Side-chain replacements in a minibinder for an SCP2 domain protein

The target was the SCP2 sterol-binding domain-containing protein from Pallidibacillus.

Target sequence: MIDTARLKKTLVNHKFRALLFPNESTYLKIKTKDQLFTIRLSKECIEIIDNWEGTSDVVLSGDSTVLNEILYGHMKLQDAKELNSIIVEGSFRHQLMMEAILWFNQKLPLTSQ

Starting binder sequence: MTEEKKKAFKKVIRIKKKKNLGEKISEEEIEFVLSALNGFLNDESDDPPELSKAYAAAMEVLN

Predicted structure:
């Protein structure tokens, strides 16, 4: 499972937030077997939205173990995509934007469980 | 790619070369590369091959 409160905290405190995050809100949807949520990302606002019905700029679908590795910077998004470990939707530009943000996220140890 | 972006990319390449030679990359240089990367990623006009190249260089510096 993905701990959304912990994830939000790392993104709020992201070391490159001021210079790397987009000015306009960009929407990243996360889909697992048991979870569906959207992350709103910008320099000024970071929000977890459980029932976002708007357009998502990037959608990541797959196993929560692999998604946790991506979200906490243990695995690059494009590497996971090439291994067919997740399904990635969104423009190439947006996929690179998410990869950069997540790759430099705080590399917290993945919890046992 | 605009002339401003070409100049930014050339500077990112110079910083990458410094890092590859074992030189320390200053905080100012890190901030430049971050701002350049943000600019590359927020410009919809760039071709994917050019974007991919600029992205890869910036990521290598920041890694």
């Amino acid at each position: 499972m993905i701990d959304t409160a912990r994830l939000k905290k790392t993104l709020v405190n992201h070391k490159f937030r001021a210079l790397l995050f987009p000015n306009e809100s960009t929407y990243l949807k996360i889909k697992t077997k048991d979870q569906l949520f959207t992350i709103r990302l910008s320099k000024e606002c970071i929000e977890i939205i459980d029932n976002w019905e708007g357009t998502s700029d990037v959608v990541l679908s797959g196993d929560s173990t692999v998604l946790n590795e991506i979200l906490y910077g243990h695995m690059k998004l494009q590497d996971a995509k090439e291994l067919n470990s997740i399904i990635v939707e969104g423009s190439f530009r947006h996929q690179l934007m998410m990869e950069a943000i997540l790759w430099f996220n705080q590399k917290l140890p993945l919890t046992s469980q | 790619m605009t002339e401003e972006k070409k100049k930014a990319f050339k500077k990112v390449i110079r910083i990458k070369k410094k890092k590859n030679l074992g030189e320390k990359i200053s905080e100012e240089e890190i901030e430049f590369v971050l701002s350049a990367l943000n600019g590359f990623l927020n410009d919809e006009s760039d071709d994917p091959p050019e974007l991919s190249k600029a992205y890869a260089a910036a990521m290598e510096v920041l890694n």

All structures and binding outcomes described here were computed, and none was measured.

The first candidate carried N38H, in the binder's second helix, and ranked better than the starting design. Asn38 had hydrogen-bonded to the target backbone at Leu20 and Phe21. His38 kept the bond to Phe21 and rested against target Leu19, Leu20 and Lys43, suggesting that its ring usefully combined a polar bond with broader packing. This candidate became the parent.

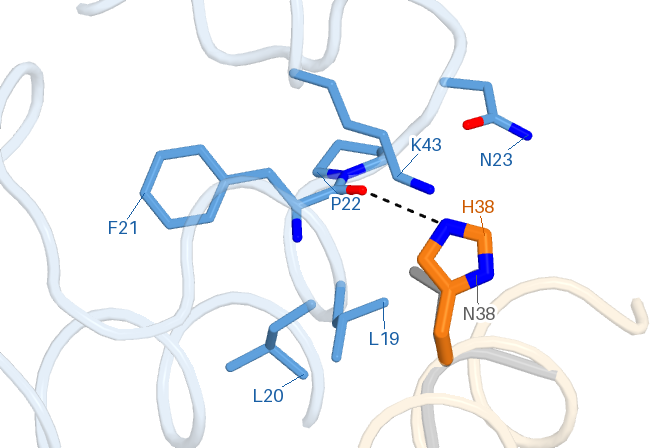
N38H near target Leu19, Leu20, Phe21 and Lys43, with the old side chain gray, the new one orange and target residues blue. These views use one predicted model apiece and draw its polar contacts as dashes; the text follows the consensus of the predictions, so the two can differ.

With E31D and L41A together, both in the second helix, predicted affinity fell sharply. In the parent, Glu31 lay against target Leu19, while Leu41 contacted target Leu96 and Met97 and made a backbone hydrogen bond to Arg93. The candidate could not be placed reliably on the target, so its contacts were unknown. Loss of leucine's hydrophobic bulk was a plausible cause.

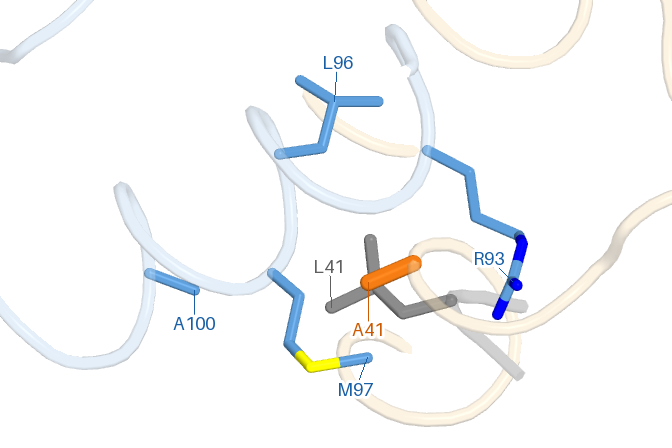
L41A with target Arg93, Leu96, Met97 and Ala100.

L41F, tested alone, ranked worse. Phe41 retained leucine's contacts and also reached target Ala100, but binder Tyr55 lost its hydrogen bond to the backbone of target Leu96. The rigid ring probably fitted this hydrophobic site less well than leucine, despite touching more of it.

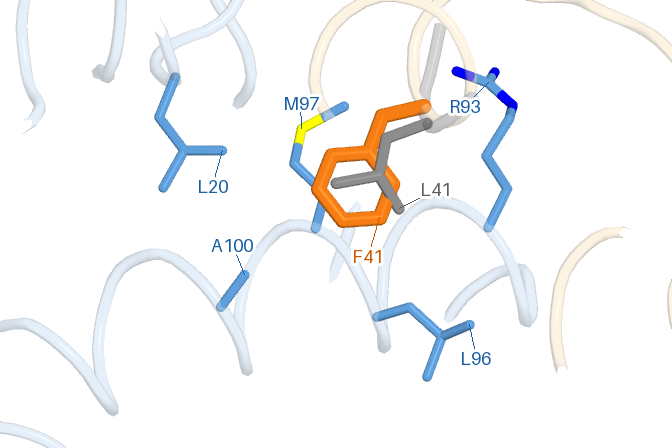
L41F with target Leu20, Arg93, Leu96, Met97 and Ala100.

The replacement L34H, also in the second helix, caused a large fall in predicted affinity. Histidine met the same target residues as leucine, Phe16 and Leu19, but likely paid a penalty for burying polar atoms against them. Binder Met59 also lost contact with target Ala100, and Tyr55 again lost its bond to Leu96.

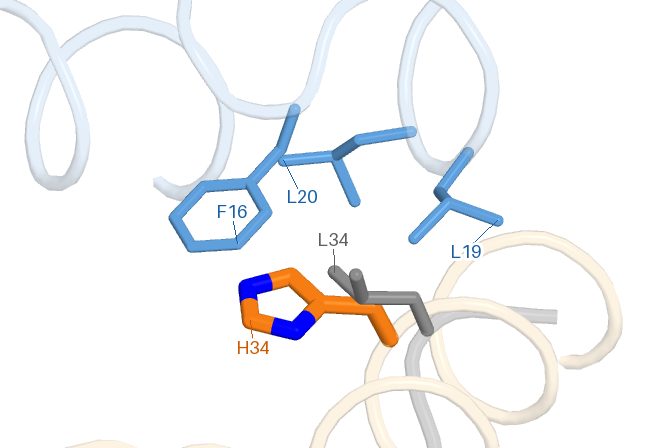
L34H with target Phe16, Leu19 and Leu20.

Predicted affinity rose when E44P and D46I were introduced in the loop between the binder's second and third helices. Position 44 only grazed target Arg93 before and after, position 46 made no lasting contact, and binder Tyr55 lost its bond to the target backbone at Leu96. The contacts therefore did not explain the gain, although a stiffer or less acidic loop may have helped. Both replacements were carried into the new parent.

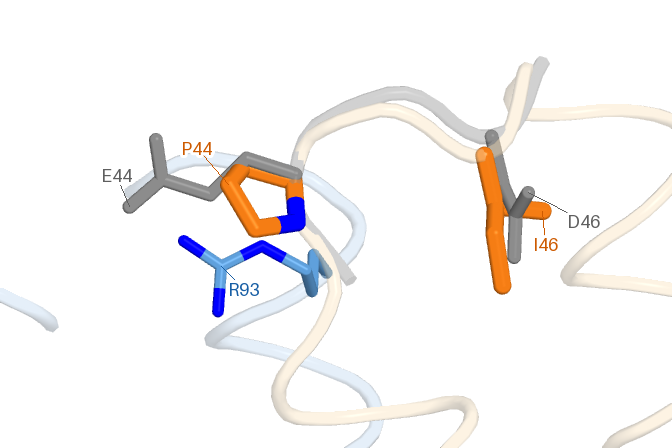
E44P and D46I with target Arg93.

L62A, near the end of the third helix, ranked far worse than this parent. Alanine still touched target Phe104, but offered the ring much less hydrophobic surface than leucine. The second helix also appeared to shift: binder Leu37 and His38 left target Leu20, and new backbone hydrogen bonds from binder Phe40 and Asp43 to target Arg93 did not compensate.

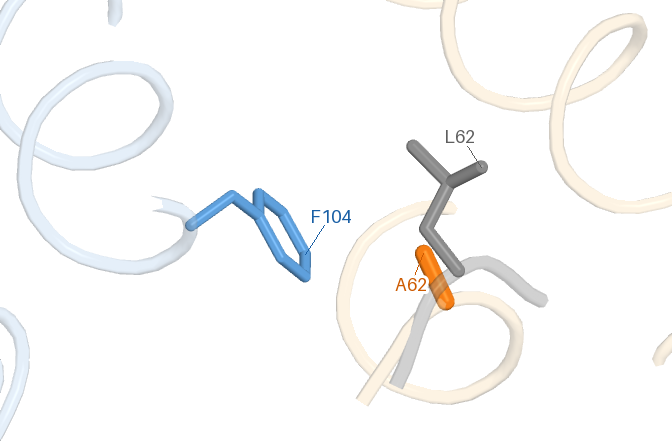
L62A with target Phe104.

At the same position, L62Y lowered predicted affinity greatly. Tyrosine kept the contact with target Phe104, reached Phe16 and made a backbone hydrogen bond to Trp103. However, binder Leu37 lost target Leu20, and His38 lost Lys43 and moved its bond from Phe21 to Leu20. Taken with alanine, this suggested that a side chain of leucine's size seated the binder best.

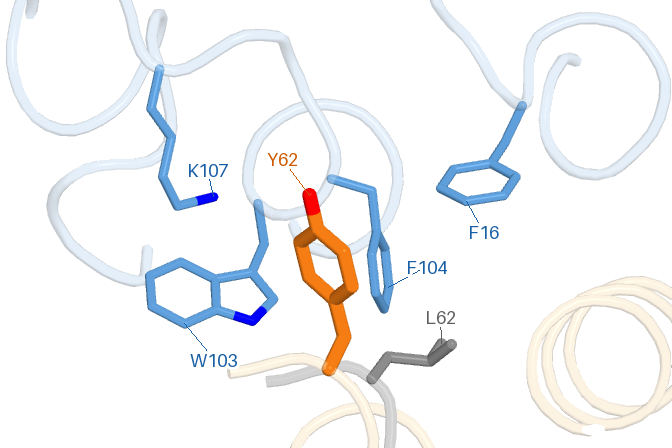
L62Y with target Phe16, Trp103, Phe104 and Lys107, the old binder overlaid on the new pose.

A candidate combining the reversion H38N with Y55H, in the third helix, ranked far worse. Asn38 touched only target Leu19, without its original hydrogen bonds. His55 still lay against target Leu96 and Glu99, but bonded to the Leu96 backbone instead of Glu99, perhaps because it lacked tyrosine's reach. Binder Glu27 gained a salt bridge to target Lys15, but the net loss remained and could not be assigned to either replacement alone.

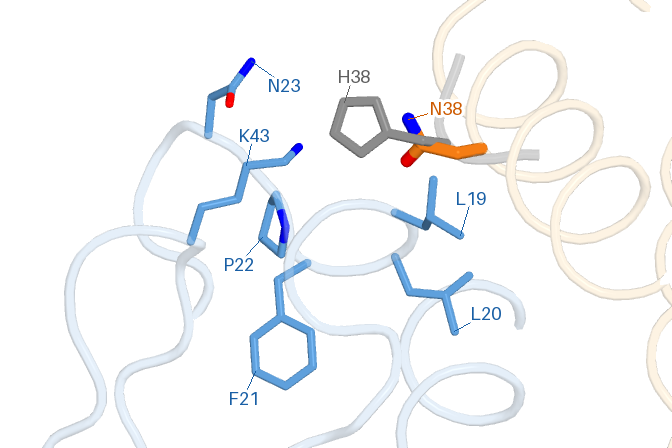
H38N with target Leu19, Leu20, Phe21 and Lys43.

The pair L21A and S52A left predicted affinity essentially unchanged, and the parent was retained. Binder position 21, in the first helix, had no persistent target contact with either residue. In the third helix, Ala52 rested on target Phe92 as serine had, so the hydroxyl appeared dispensable.

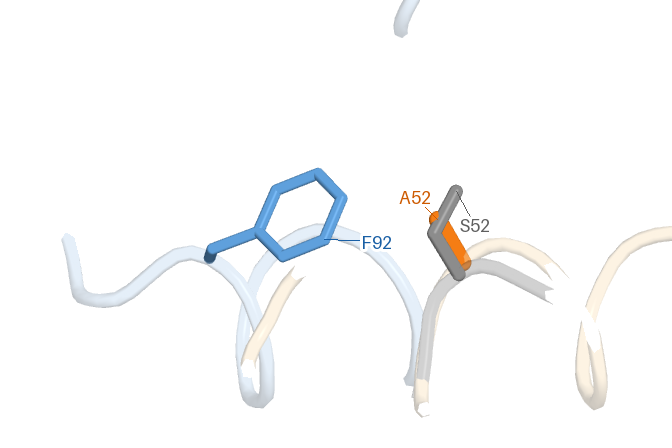
S52A with target Phe92.

E31D with N63S ranked level with the parent. Asp31 maintained the contact with target Leu19. At the binder's C-terminus, Ser63 gave up asparagine's hydrogen bond to target Trp103 and only brushed Phe104, implying that this bond contributed little. The tolerance of Asp31 also pointed to L41A as the likelier cause of the earlier loss.

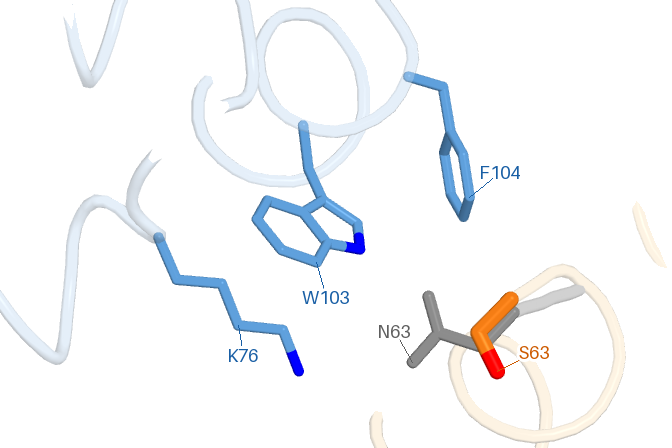
N63S with target Lys76, Trp103 and Phe104.

For L51N, in the third helix, predicted affinity fell steeply. Leu51 had been seated against target Arg93 and Leu96, whereas the polar asparagine made only marginal contact with Arg93. Binder Pro48 and Ser52 both lost target Phe92, suggesting that the leucine held this end of the helix in place.

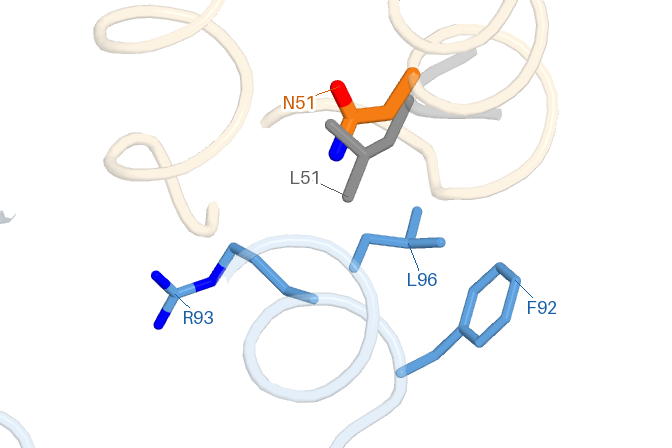
L51N with target Phe92, Arg93 and Leu96.

The combination of L34V and N63I ranked worse. Val34 contacted target Leu20 as well as Phe16 and Leu19, while Ile63 merely skimmed target Trp103 and made no hydrogen bond to it. Since that bond had seemed expendable, the shorter, beta-branched valine was the likelier liability, although it was not tested alone.

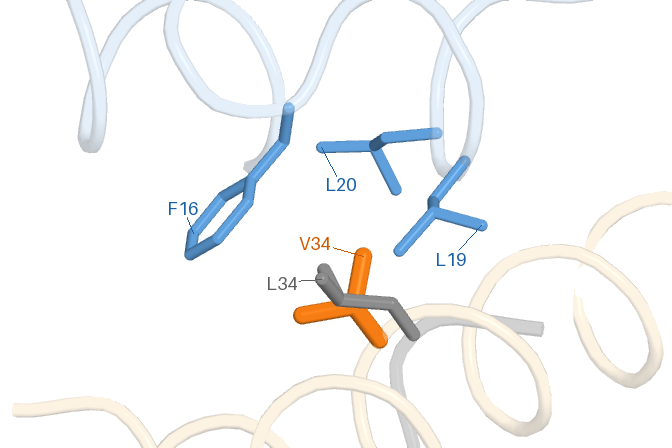
L34V with target Phe16, Leu19 and Leu20.

E31M and L62E together produced a large drop in predicted affinity. Met31 lay against target Leu19 as glutamate had. Glu62 lost target Phe104 and scarcely reached Trp103, and binder His38 lost its hydrogen bond to the target backbone at Phe21. A charge was probably ill suited to the aromatic surface, consistent with the earlier preference for leucine at position 62.

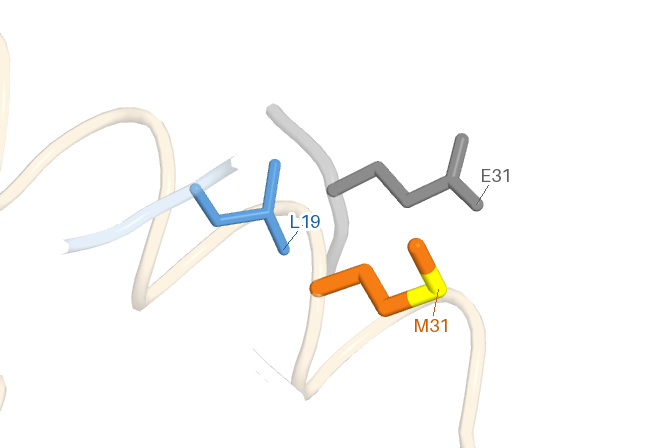
E31M with target Leu19.

When E31D was paired with S52E, the ranking hardly moved. Asp31 stayed on target Leu19, and Glu52 took over serine's contact with target Phe92. Acceptance of both alanine and glutamate suggested that position 52 lay at the rim, where a charge could remain in solvent.

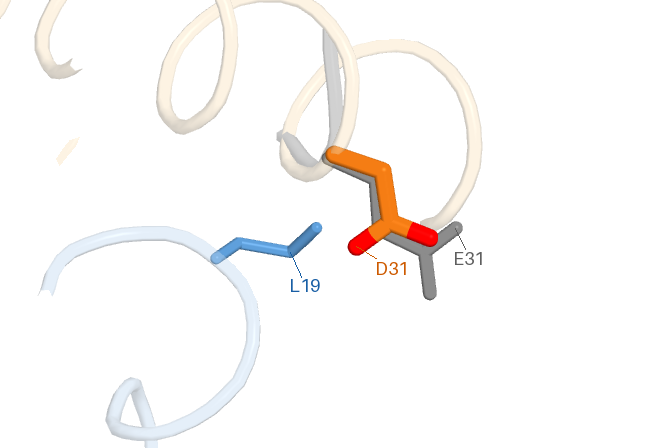
E31D with target Leu19.

The candidate bearing E31D and Y55R ranked far worse. Asp31 now only grazed target Leu19. Arg55 still touched target Leu96 and formed a salt bridge with Glu99, in place of tyrosine's packing and hydrogen bond there. As E31D had twice been tolerated, the loss likely arose at position 55, where charge pairing seemed a poor substitute for the aromatic ring and its hydroxyl.

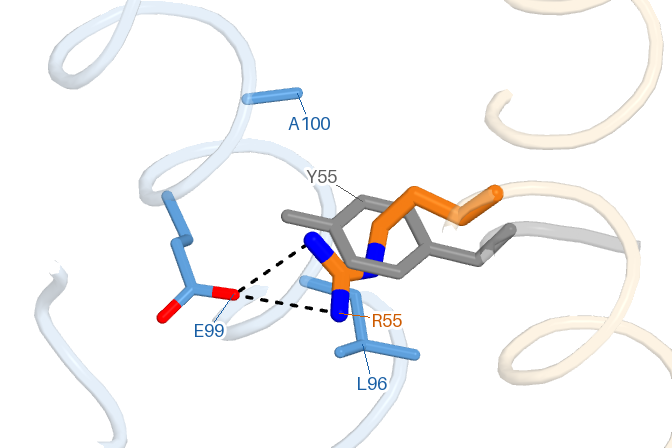
Y55R with target Leu96, Glu99 and Ala100.

On its own, E31S made no appreciable difference to predicted affinity. The short serine kept little of glutamate's contact with target Leu19, indicating that this contact was peripheral.

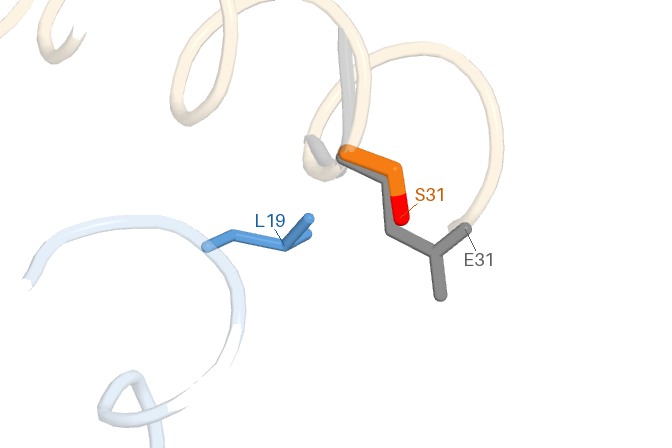
E31S with target Leu19.

Predicted affinity fell with L34A and N63Y. Ala34 still touched target Phe16 and Leu19, and Tyr63 lay against target Trp103 instead of hydrogen-bonding to it. Elsewhere, binder His38, Ser52 and Tyr55 lost packing against target Leu19, Phe92 and Glu99, respectively. As with valine, too little bulk at position 34 was a plausible cause, but the two replacements were not separated.

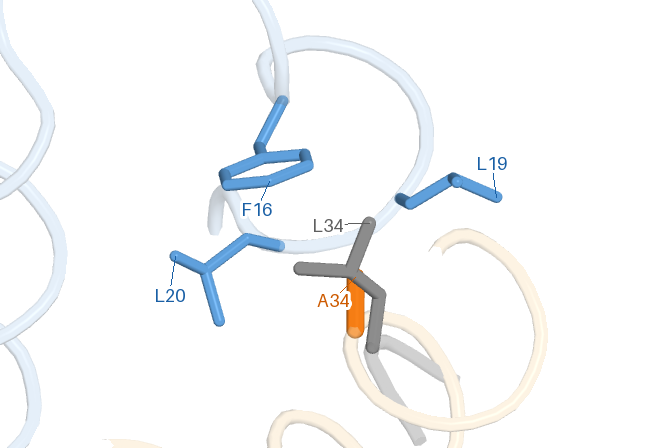
L34A with target Phe16, Leu19 and Leu20.

S52M and M59Y, both in the third helix, gave a candidate that ranked far worse. Met52 contacted target Leu96 in addition to Phe92. Met59 had nestled against target Ala100, Trp103 and Phe104; tyrosine kept the two aromatic contacts but exchanged Ala100 for Lys76. Given the earlier tolerance at position 52, the ring may have been unable to enter a recess that suited flexible methionine, though Met52 could also have contributed.

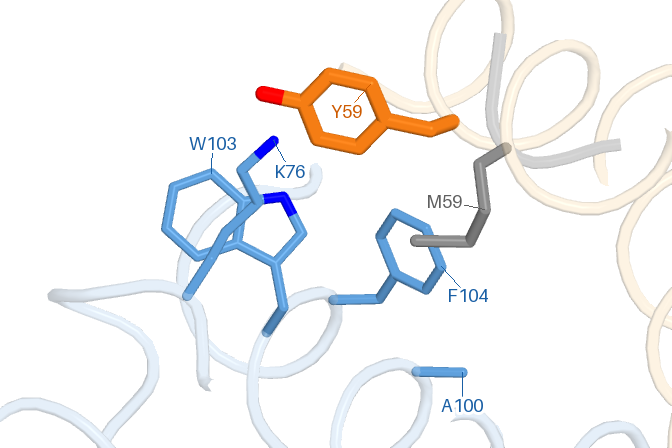
M59Y with target Lys76, Ala100, Trp103 and Phe104.

With S35D, in the second helix, the design ranked about the same as the parent. Ser35 had only brushed target Leu19, and aspartate made no stable contact, so there was apparently little to lose.

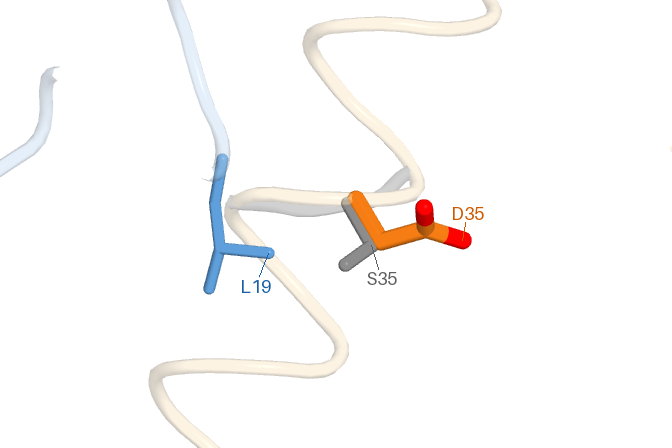
S35D with target Leu19.

The best design overall thus carried N38H, E44P and D46I. It ranked far better than the starting binder, and its interface was predicted with confidence.

Final binder sequence: MTEEKKKAFKKVIRIKKKKNLGEKISEEEIEFVLSALHGFLNDPSIDPPELSKAYAAAMEVLN

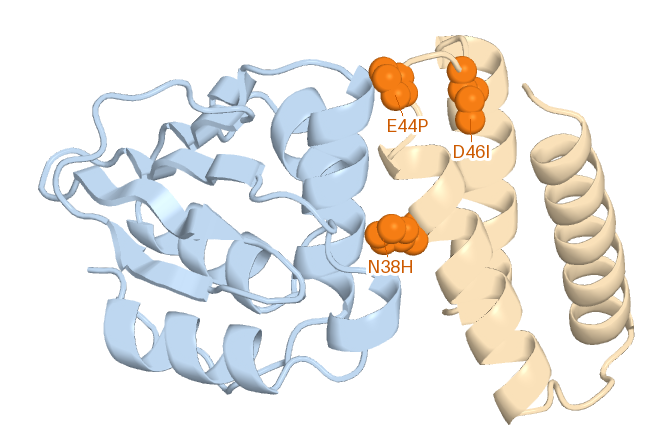
The final complex, with the target pale blue, the binder pale orange and side chains that differ from the start as orange spheres.

Overall, the predictions favored medium-sized aliphatic side chains against this largely hydrophobic target surface. These were binder Leu34 against target Phe16 and Leu19, Leu41 against Leu96 and Met97, Leu51 against Arg93 and Leu96, and Leu62 against Phe104. On less direct evidence, they favored flexible Met59 against target Ala100, Trp103 and Phe104. Rings were preferred where they could both pack and hydrogen-bond: His38 at the target's Phe21 backbone, and probably Tyr55 at target Glu99. Pro44 and Ile46 were favored as a pair, while the contacts of binder Leu37 and Pro48 were not tested by replacement.

Binder positions 21, 31, 35, 52 and 63 tolerated at least some change. The predictions argued against shortening the core leucines, putting polar or charged groups in their place, or introducing bulky aromatics at positions 41, 62 and probably 59, even where these reached additional target residues.